Target: macrophage migration inhibitory factor homolog from Mesangiospermae.

Target sequence: MPCLNISTNVNLEGVDTSFVLSEATSTVAKLIGKPEAYVMIVLKGSVPMSFGGTEQPAAYAELVSIGGLNADVNKKLSAAISEMLETKLSIPKSRFFLKFYDTKGSFFGWNGSTF

Starting nanobody binder, numbered sequentially: QVQLVESGGGLVQAGGSLRLSCVVSGSINSNYIMGWYRQAPGKQRELVAAIKSERNIYYVDSVKGRFTISKDNAKKTVYLQMNSLKPEDTADYFCNLLFIYEPGIFVWGQGTQVTVSS

Folding the sequences together gives this model.
């Protein structure tokens, strides 16, 4: 039940966002070991953002999941997501932060209830 | 360790009904969601219905009002009652068990074919 929430200062006009969302869904599902049907990706563009005192291309993301996170998986997720953002949005890997949040079913709402 | 066996597929005329069954074997000691997925030739597998509890049931819009998911805990069986079947319901149907907390642990059955003729 992962949700990946990405914010970037990059303008998404002209970007094939459906392809980015689909690729991110597949990557998160595979690495966490959850079906794509329960994976959510949020992509927000044109967010005012600075990193290291500049407004050059950057991103911040949060990944929340009901389990499936550990040191090895998190390294793989960081590598795969940063590669996707660099390839698709020209965001340098050095200007991307990704924060991981482990949670439990009772803290994660779905379908009018919790997991 | 957990296994799923589907049955009840077959050939049926449009407007007809079928009841799919999914029998669960093995131990279940964690929170889970049961689901029915379908896959038509050349298409991605789609979630059709899911049940966490009697009060937490999901249906894809194309089957609402026609399909009913249920479970019998004593028989460790999940059902999909399919009424008012249409040719576009033709697919392989797969039962799925998803453990909510355990990563990498979701179990598929081998599938049962449903063919709806016009």

Nothing here was measured in a lab: structures are modelled, and every effect is judged from the predicted interface.

## Mutant 1

Judge Y58K+I100L: does predicted binding drop? Binder Y58 (CDR2) lies against target W110, while I100 (CDR3) packs against target M1, I66 and F115 and forms a backbone hydrogen bond to K34.

Result: Yes, it drops, and no reliable pose emerges. Lost aromatic packing or altered side-chain branching could be responsible. The starting design remains the template, the best so far.

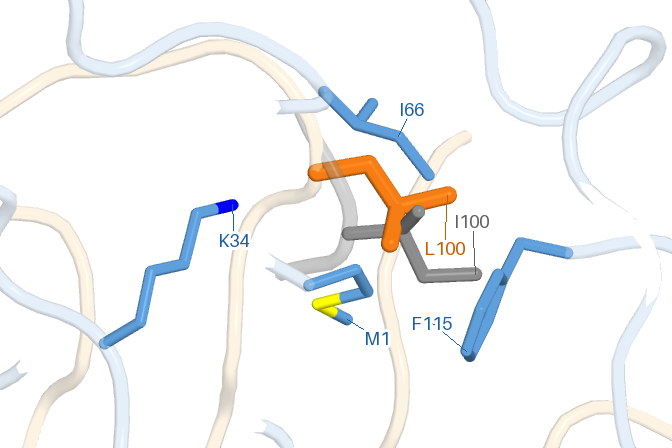
I100L near target M1, K34, I66 and F115, with old side chains gray, new ones orange and target residues blue. These views use one predicted model apiece and draw its polar contacts as dashes; some don't hold up in repeat predictions, and the text doesn't count them.

## Mutant 2

Does N56D+Y101R+P103M+I105L enhance predicted binding? Binder N56 hydrogen-bonds to target N111. In CDR3, Y101 meets target I66, P103 meets G68 and I105 grazes G33.

Result: No, it reduces predicted binding. Without a dependable pose, the cause is unclear.

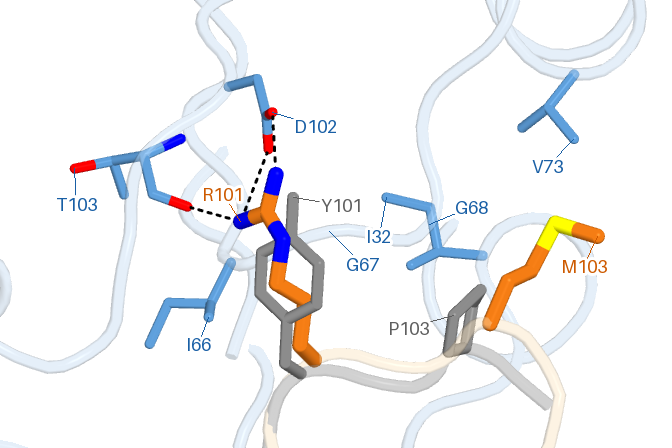
Y101R and P103M near target I66, G67 and G68.

## Mutant 3

What is the predicted effect of Y58G+Y101H? These binder tyrosines rest on target W110 and I66, respectively.

Result: Negative. The binder cannot be placed confidently. Glycine removes the ring beside target W110, a plausible cost, though histidine may contribute.

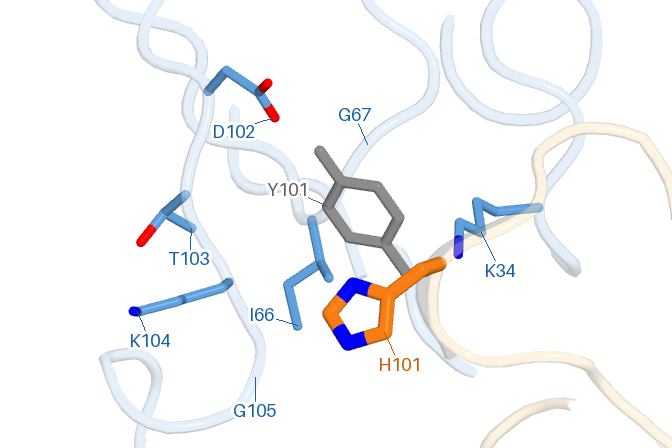
Y101H near target K34, I66 and G67.

## Mutant 4

Should I33L+A50V+N56H+Y58N go forward? Binder I33 (CDR1) packs against target F115. In CDR2, A50 brushes target Y38, N56 bonds to N111 and Y58 touches W110.

Result: No; it is predicted to undermine binding. The pose is uncertain, and losing binder Y58 is again only one suspect.

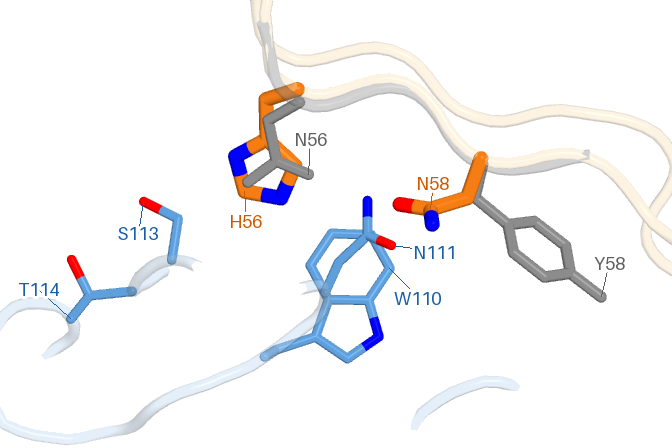
N56H and Y58N, overlaid on the template's pose, near target W110 and N111.

## Mutant 5

Is N56S+I57L+L98W+F106K likely to hurt the interaction? Binder N56 and the I57 backbone hydrogen-bond to target N111. In CDR3, L98 contacts target M1, P35 and Y38, and F106 covers G33, K34 and P35.

Result: Yes, the prediction is that it hurts, with no convincing pose. Tryptophan may be too bulky, or lysine unwelcome beside positively charged target K34.

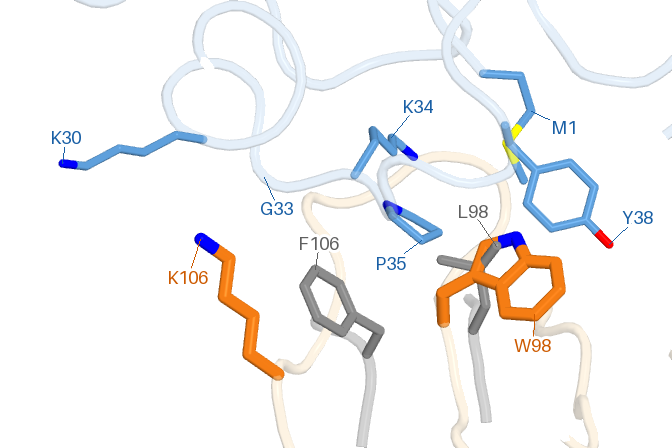
L98W and F106K near target M1, K34, P35 and Y38.

## Mutant 6

Is I100W+E102Q+P103D+G104S worth it? Binder I100 contacts target M1, K34, I66 and F115, E102 skims K34, and P103 touches G68. Binder G104 shares a backbone hydrogen bond with target G33.

Result: Probably not; binding is predicted to fall. No clear pose remains. Replacing both proline and glycine might reshape CDR3, and tryptophan might crowd it.

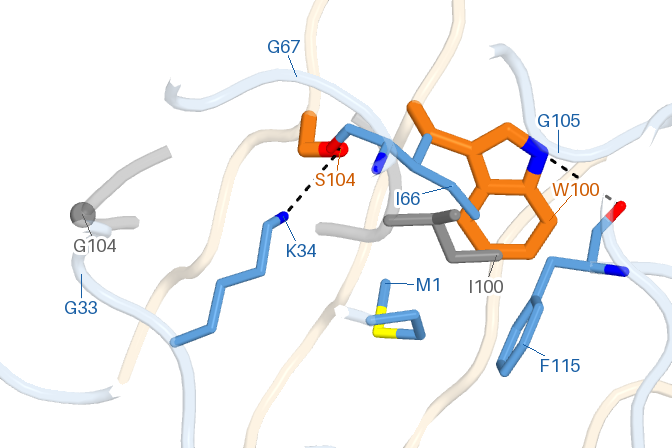
I100W and G104S near target M1, G33, I66 and F115.

## Mutant 7

Judge Y101W+F106W: does predicted binding drop? Binder Y101 rests on target I66, and F106 on G33 through P35.

Result: No, it holds about steady. Binder W101 reaches target I66, G67 and K104 and forms a backbone bond to K34, while F99 loses its own bond to K34. Binder W106 keeps target K34 and P35. Gains and losses may cancel, and the template is unchanged.

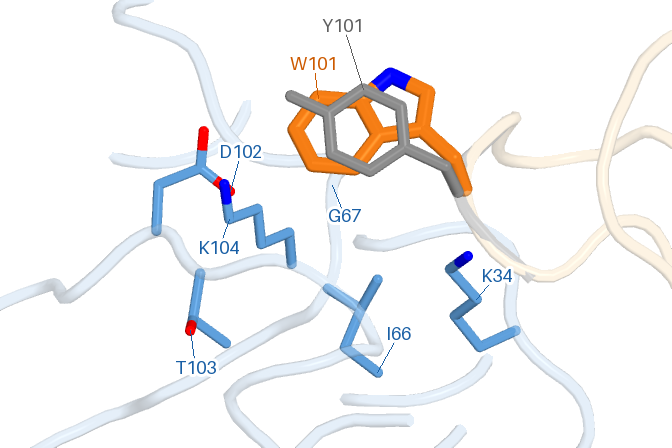
Y101W near target K34, I66, G67 and K104.

## Mutant 8

Does L98F+P103S enhance predicted binding? Binder L98 sits against target M1, P35 and Y38, and P103 against G68.

Result: Yes, it enhances predicted binding and becomes the template. Binder F98 keeps the same partners, S103 lightly touches target I32, G33 and G68, and I100 leaves target F115. Phenylalanine may fill the hydrophobic patch better, or serine may relax the loop.

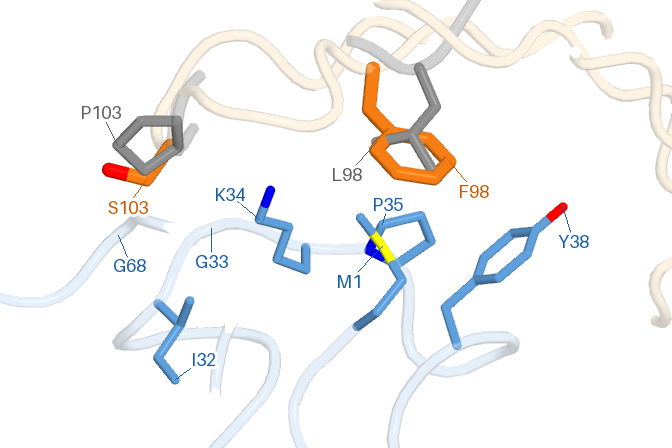
L98F and P103S near target M1, P35, Y38 and G68.

## Mutant 9

What is the predicted effect of I33V+A50I? Binder I33 now packs against target Y38 and F115, while A50 just reaches Y38.

Result: Strongly negative, with no trustworthy pose. Both tested pairs replacing binder I33 and enlarging A50 fare poorly, suggesting a close fit around target Y38.

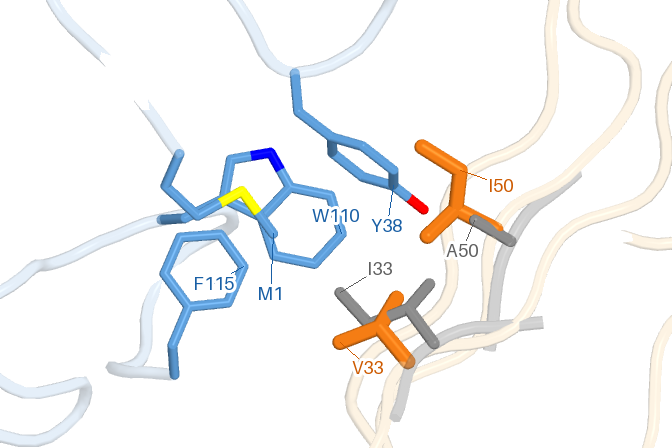
I33V and A50I near target Y38 and F115.

## Mutant 10

Should F99Y+Y101E+G104P+F106D go forward? Binder F99 grazes target K34, Y101 meets I66, G104 skims I32 and G33, and F106 covers K34 and P35.

Result: No; it is expected to weaken binding, and the pose is unresolved. Proline could strain the loop, and aspartate gives up a nonpolar surface against target P35.

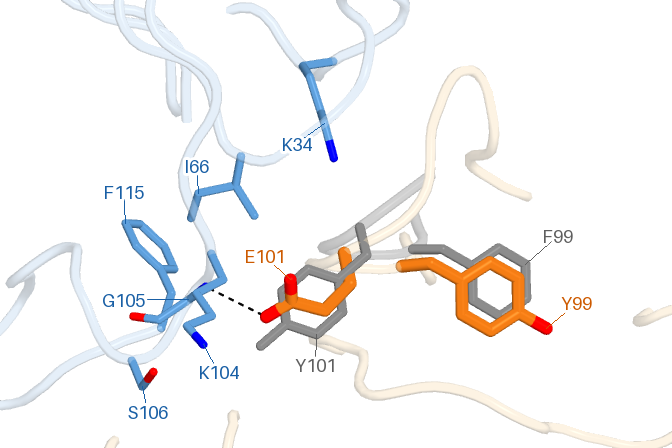
Y101E and F99Y near target K34, I66 and G105.

## Mutant 11

Is N56T+Y58N+Y101M+E102W likely to hurt the interaction? Binder N56 and Y58 touch target W110, with N56 also bonding to N111. Binder Y101 contacts target I66, and the E102 backbone bonds to K34.

Result: Yes, it is predicted to hurt badly. No credible pose emerges. Disturbing both partners of target W110 may matter, although CDR3 changes too.

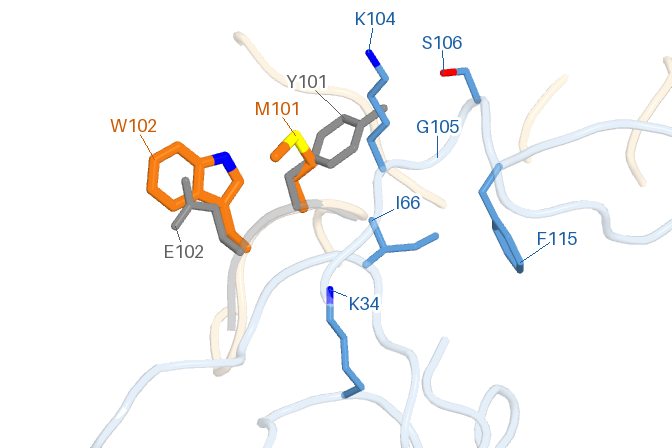
Y101M and E102W near target K34, I66 and K104.

## Mutant 12

Is Y101T+S103T worth it? Binder Y101 packs against target I66, while S103 brushes I32, G33 and G68.

Result: Probably not; predicted binding falls. Binder T103 settles against target I32 and G68, and I100 regains F115, but T101 only skims K34, I66 and G67. The new packing may not compensate for losing the ring without a replacement interaction.

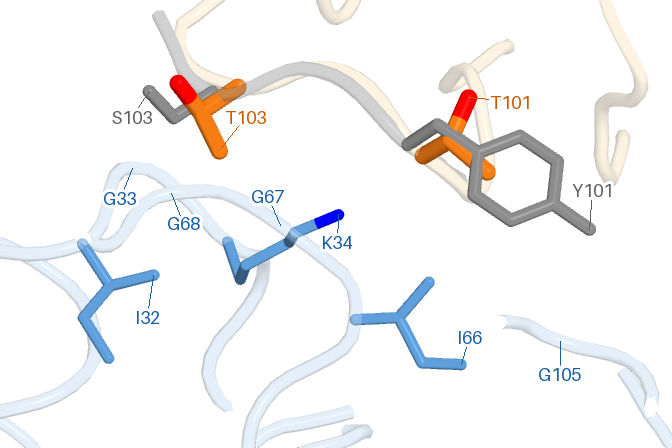
S103T and Y101T near target I32, I66 and G68.

## Mutant 13

Judge I33F+K52I+Y101M+S103L: does predicted binding drop? Binder I33 contacts target Y38 and F115. Binder K52 (CDR2) lies against target F115 and hydrogen-bonds to the T114 and F115 backbone. Binder Y101 meets target I66, and S103 grazes I32, G33 and G68.

Result: Yes, it drops sharply, leaving no reliable pose. Isoleucine cannot make lysine's side-chain hydrogen bonds, and added bulk at binder 33 or 103 could also interfere.

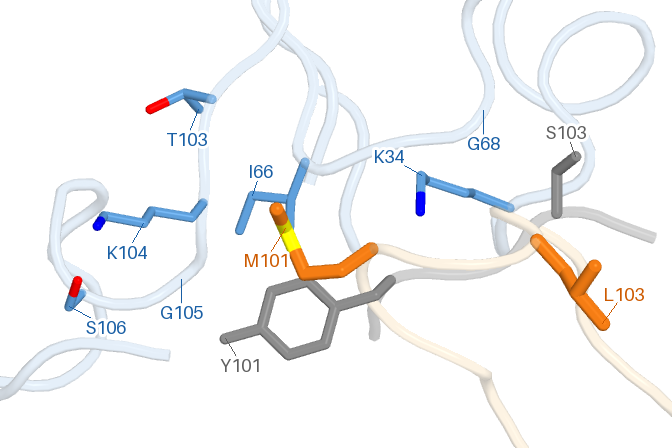
Y101M and S103L near target K34, I66 and G68.

## Mutant 14

Does K52W+S53N+Y101E+F106M enhance predicted binding? Binder K52 engages target T114 and F115, while S53 has no lasting contact. Binder Y101 rests on target I66, and F106 on K34 and P35.

Result: Yes, it enhances predicted binding and becomes the template. Binder W52 packs against target W110 and F115 and bonds to the T114 backbone. Binder N53 and E101 bond to the backbone of target F115 and G105, respectively. Binder M106 retains target K34 and P35, while N56 loses its bond to N111.

Aromatic packing and new hydrogen bonds plausibly outweigh that loss, but no substitution earns sole credit. Y101E also appeared in mutant 10, so its companions matter.

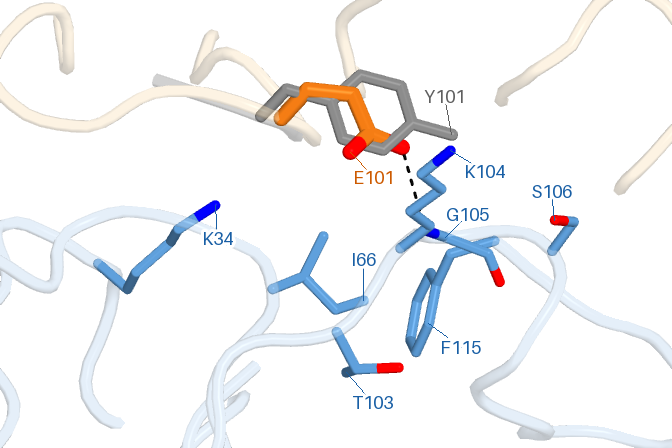
Y101E near target I66, K104 and G105.

## Mutant 15

What is the predicted effect of I57T+F99Y? The backbones of binder I57 and F99 hydrogen-bond to target N111 and K34, respectively.

Result: Positive, and this becomes the template. Both bonds persist, so the contacts do not explain the gain. The more polar side chains may suit exposed positions.

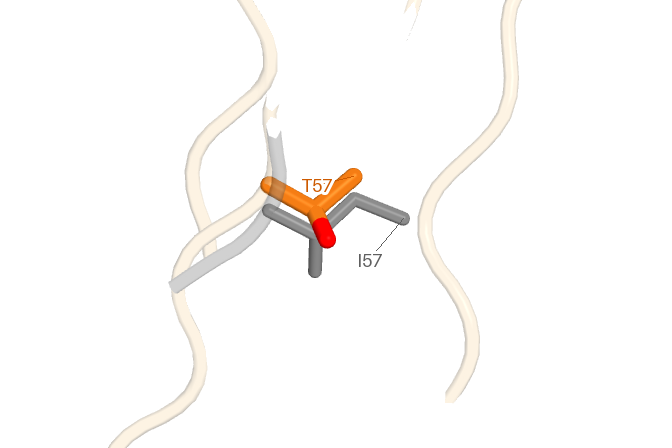
I57T, with no target residue close enough to draw.

## Mutant 16

Should I100N+S103I go forward? Binder I100 packs against target M1 and makes a backbone bond to K34. Binder S103 lightly touches target I32, G33 and G68.

Result: No; it is predicted to undermine binding severely, and the pose becomes uncertain. Asparagine may suit the nonpolar contact poorly, or isoleucine may crowd the loop.

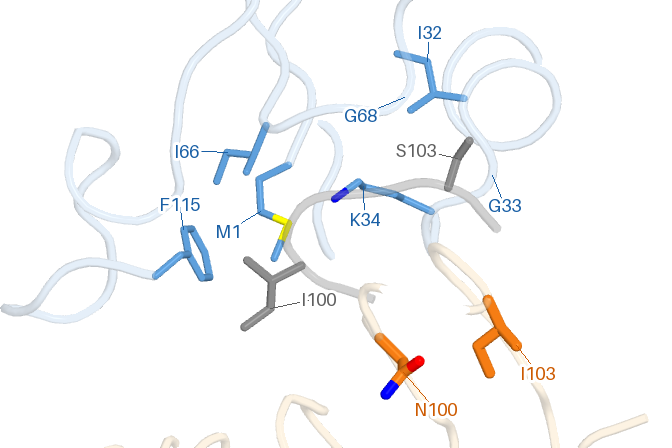
I100N and S103I, overlaid on the template's pose, near target M1, I32 and G68.

## What the target wants

Mutant 15 is the best design, carrying K52W+S53N+I57T+L98F+F99Y+Y101E+P103S+F106M. It is predicted to bind far better than the start, with moderate confidence in its interface.

Final sequence: QVQLVESGGGLVQAGGSLRLSCVVSGSINSNYIMGWYRQAPGKQRELVAAIWNERNTYYVDSVKGRFTISKDNAKKTVYLQMNSLKPEDTADYFCNLFYIEESGIMVWGQGTQVTVSS

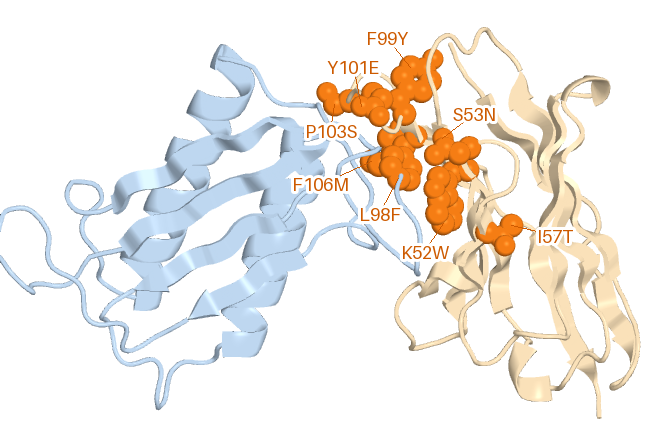
The final complex, with the target pale blue, the binder pale orange and changed side chains as orange spheres.

The predictions favor hydrophobic coverage of target M1, P35, Y38 and F115, shared among binder I33, F98, I100 and M106, with framework Y37 and L47 against target A37. They also favor aromatic binder residues at 52 and 58 beside target W110.

Polar contacts complete the modelled fit: binder N53, N56 and E101 hydrogen-bond to target F115, S113 and G105, respectively. Binder 57 bonds through its backbone to target N111, as do 99 and 100 to K34.

The predictions argue against replacing binder I33, N56, Y58, I100 or G104, enlarging A50, putting bulk at 103 or putting charge at 106. Every substitution was tested alongside others, so these preferences remain inferences.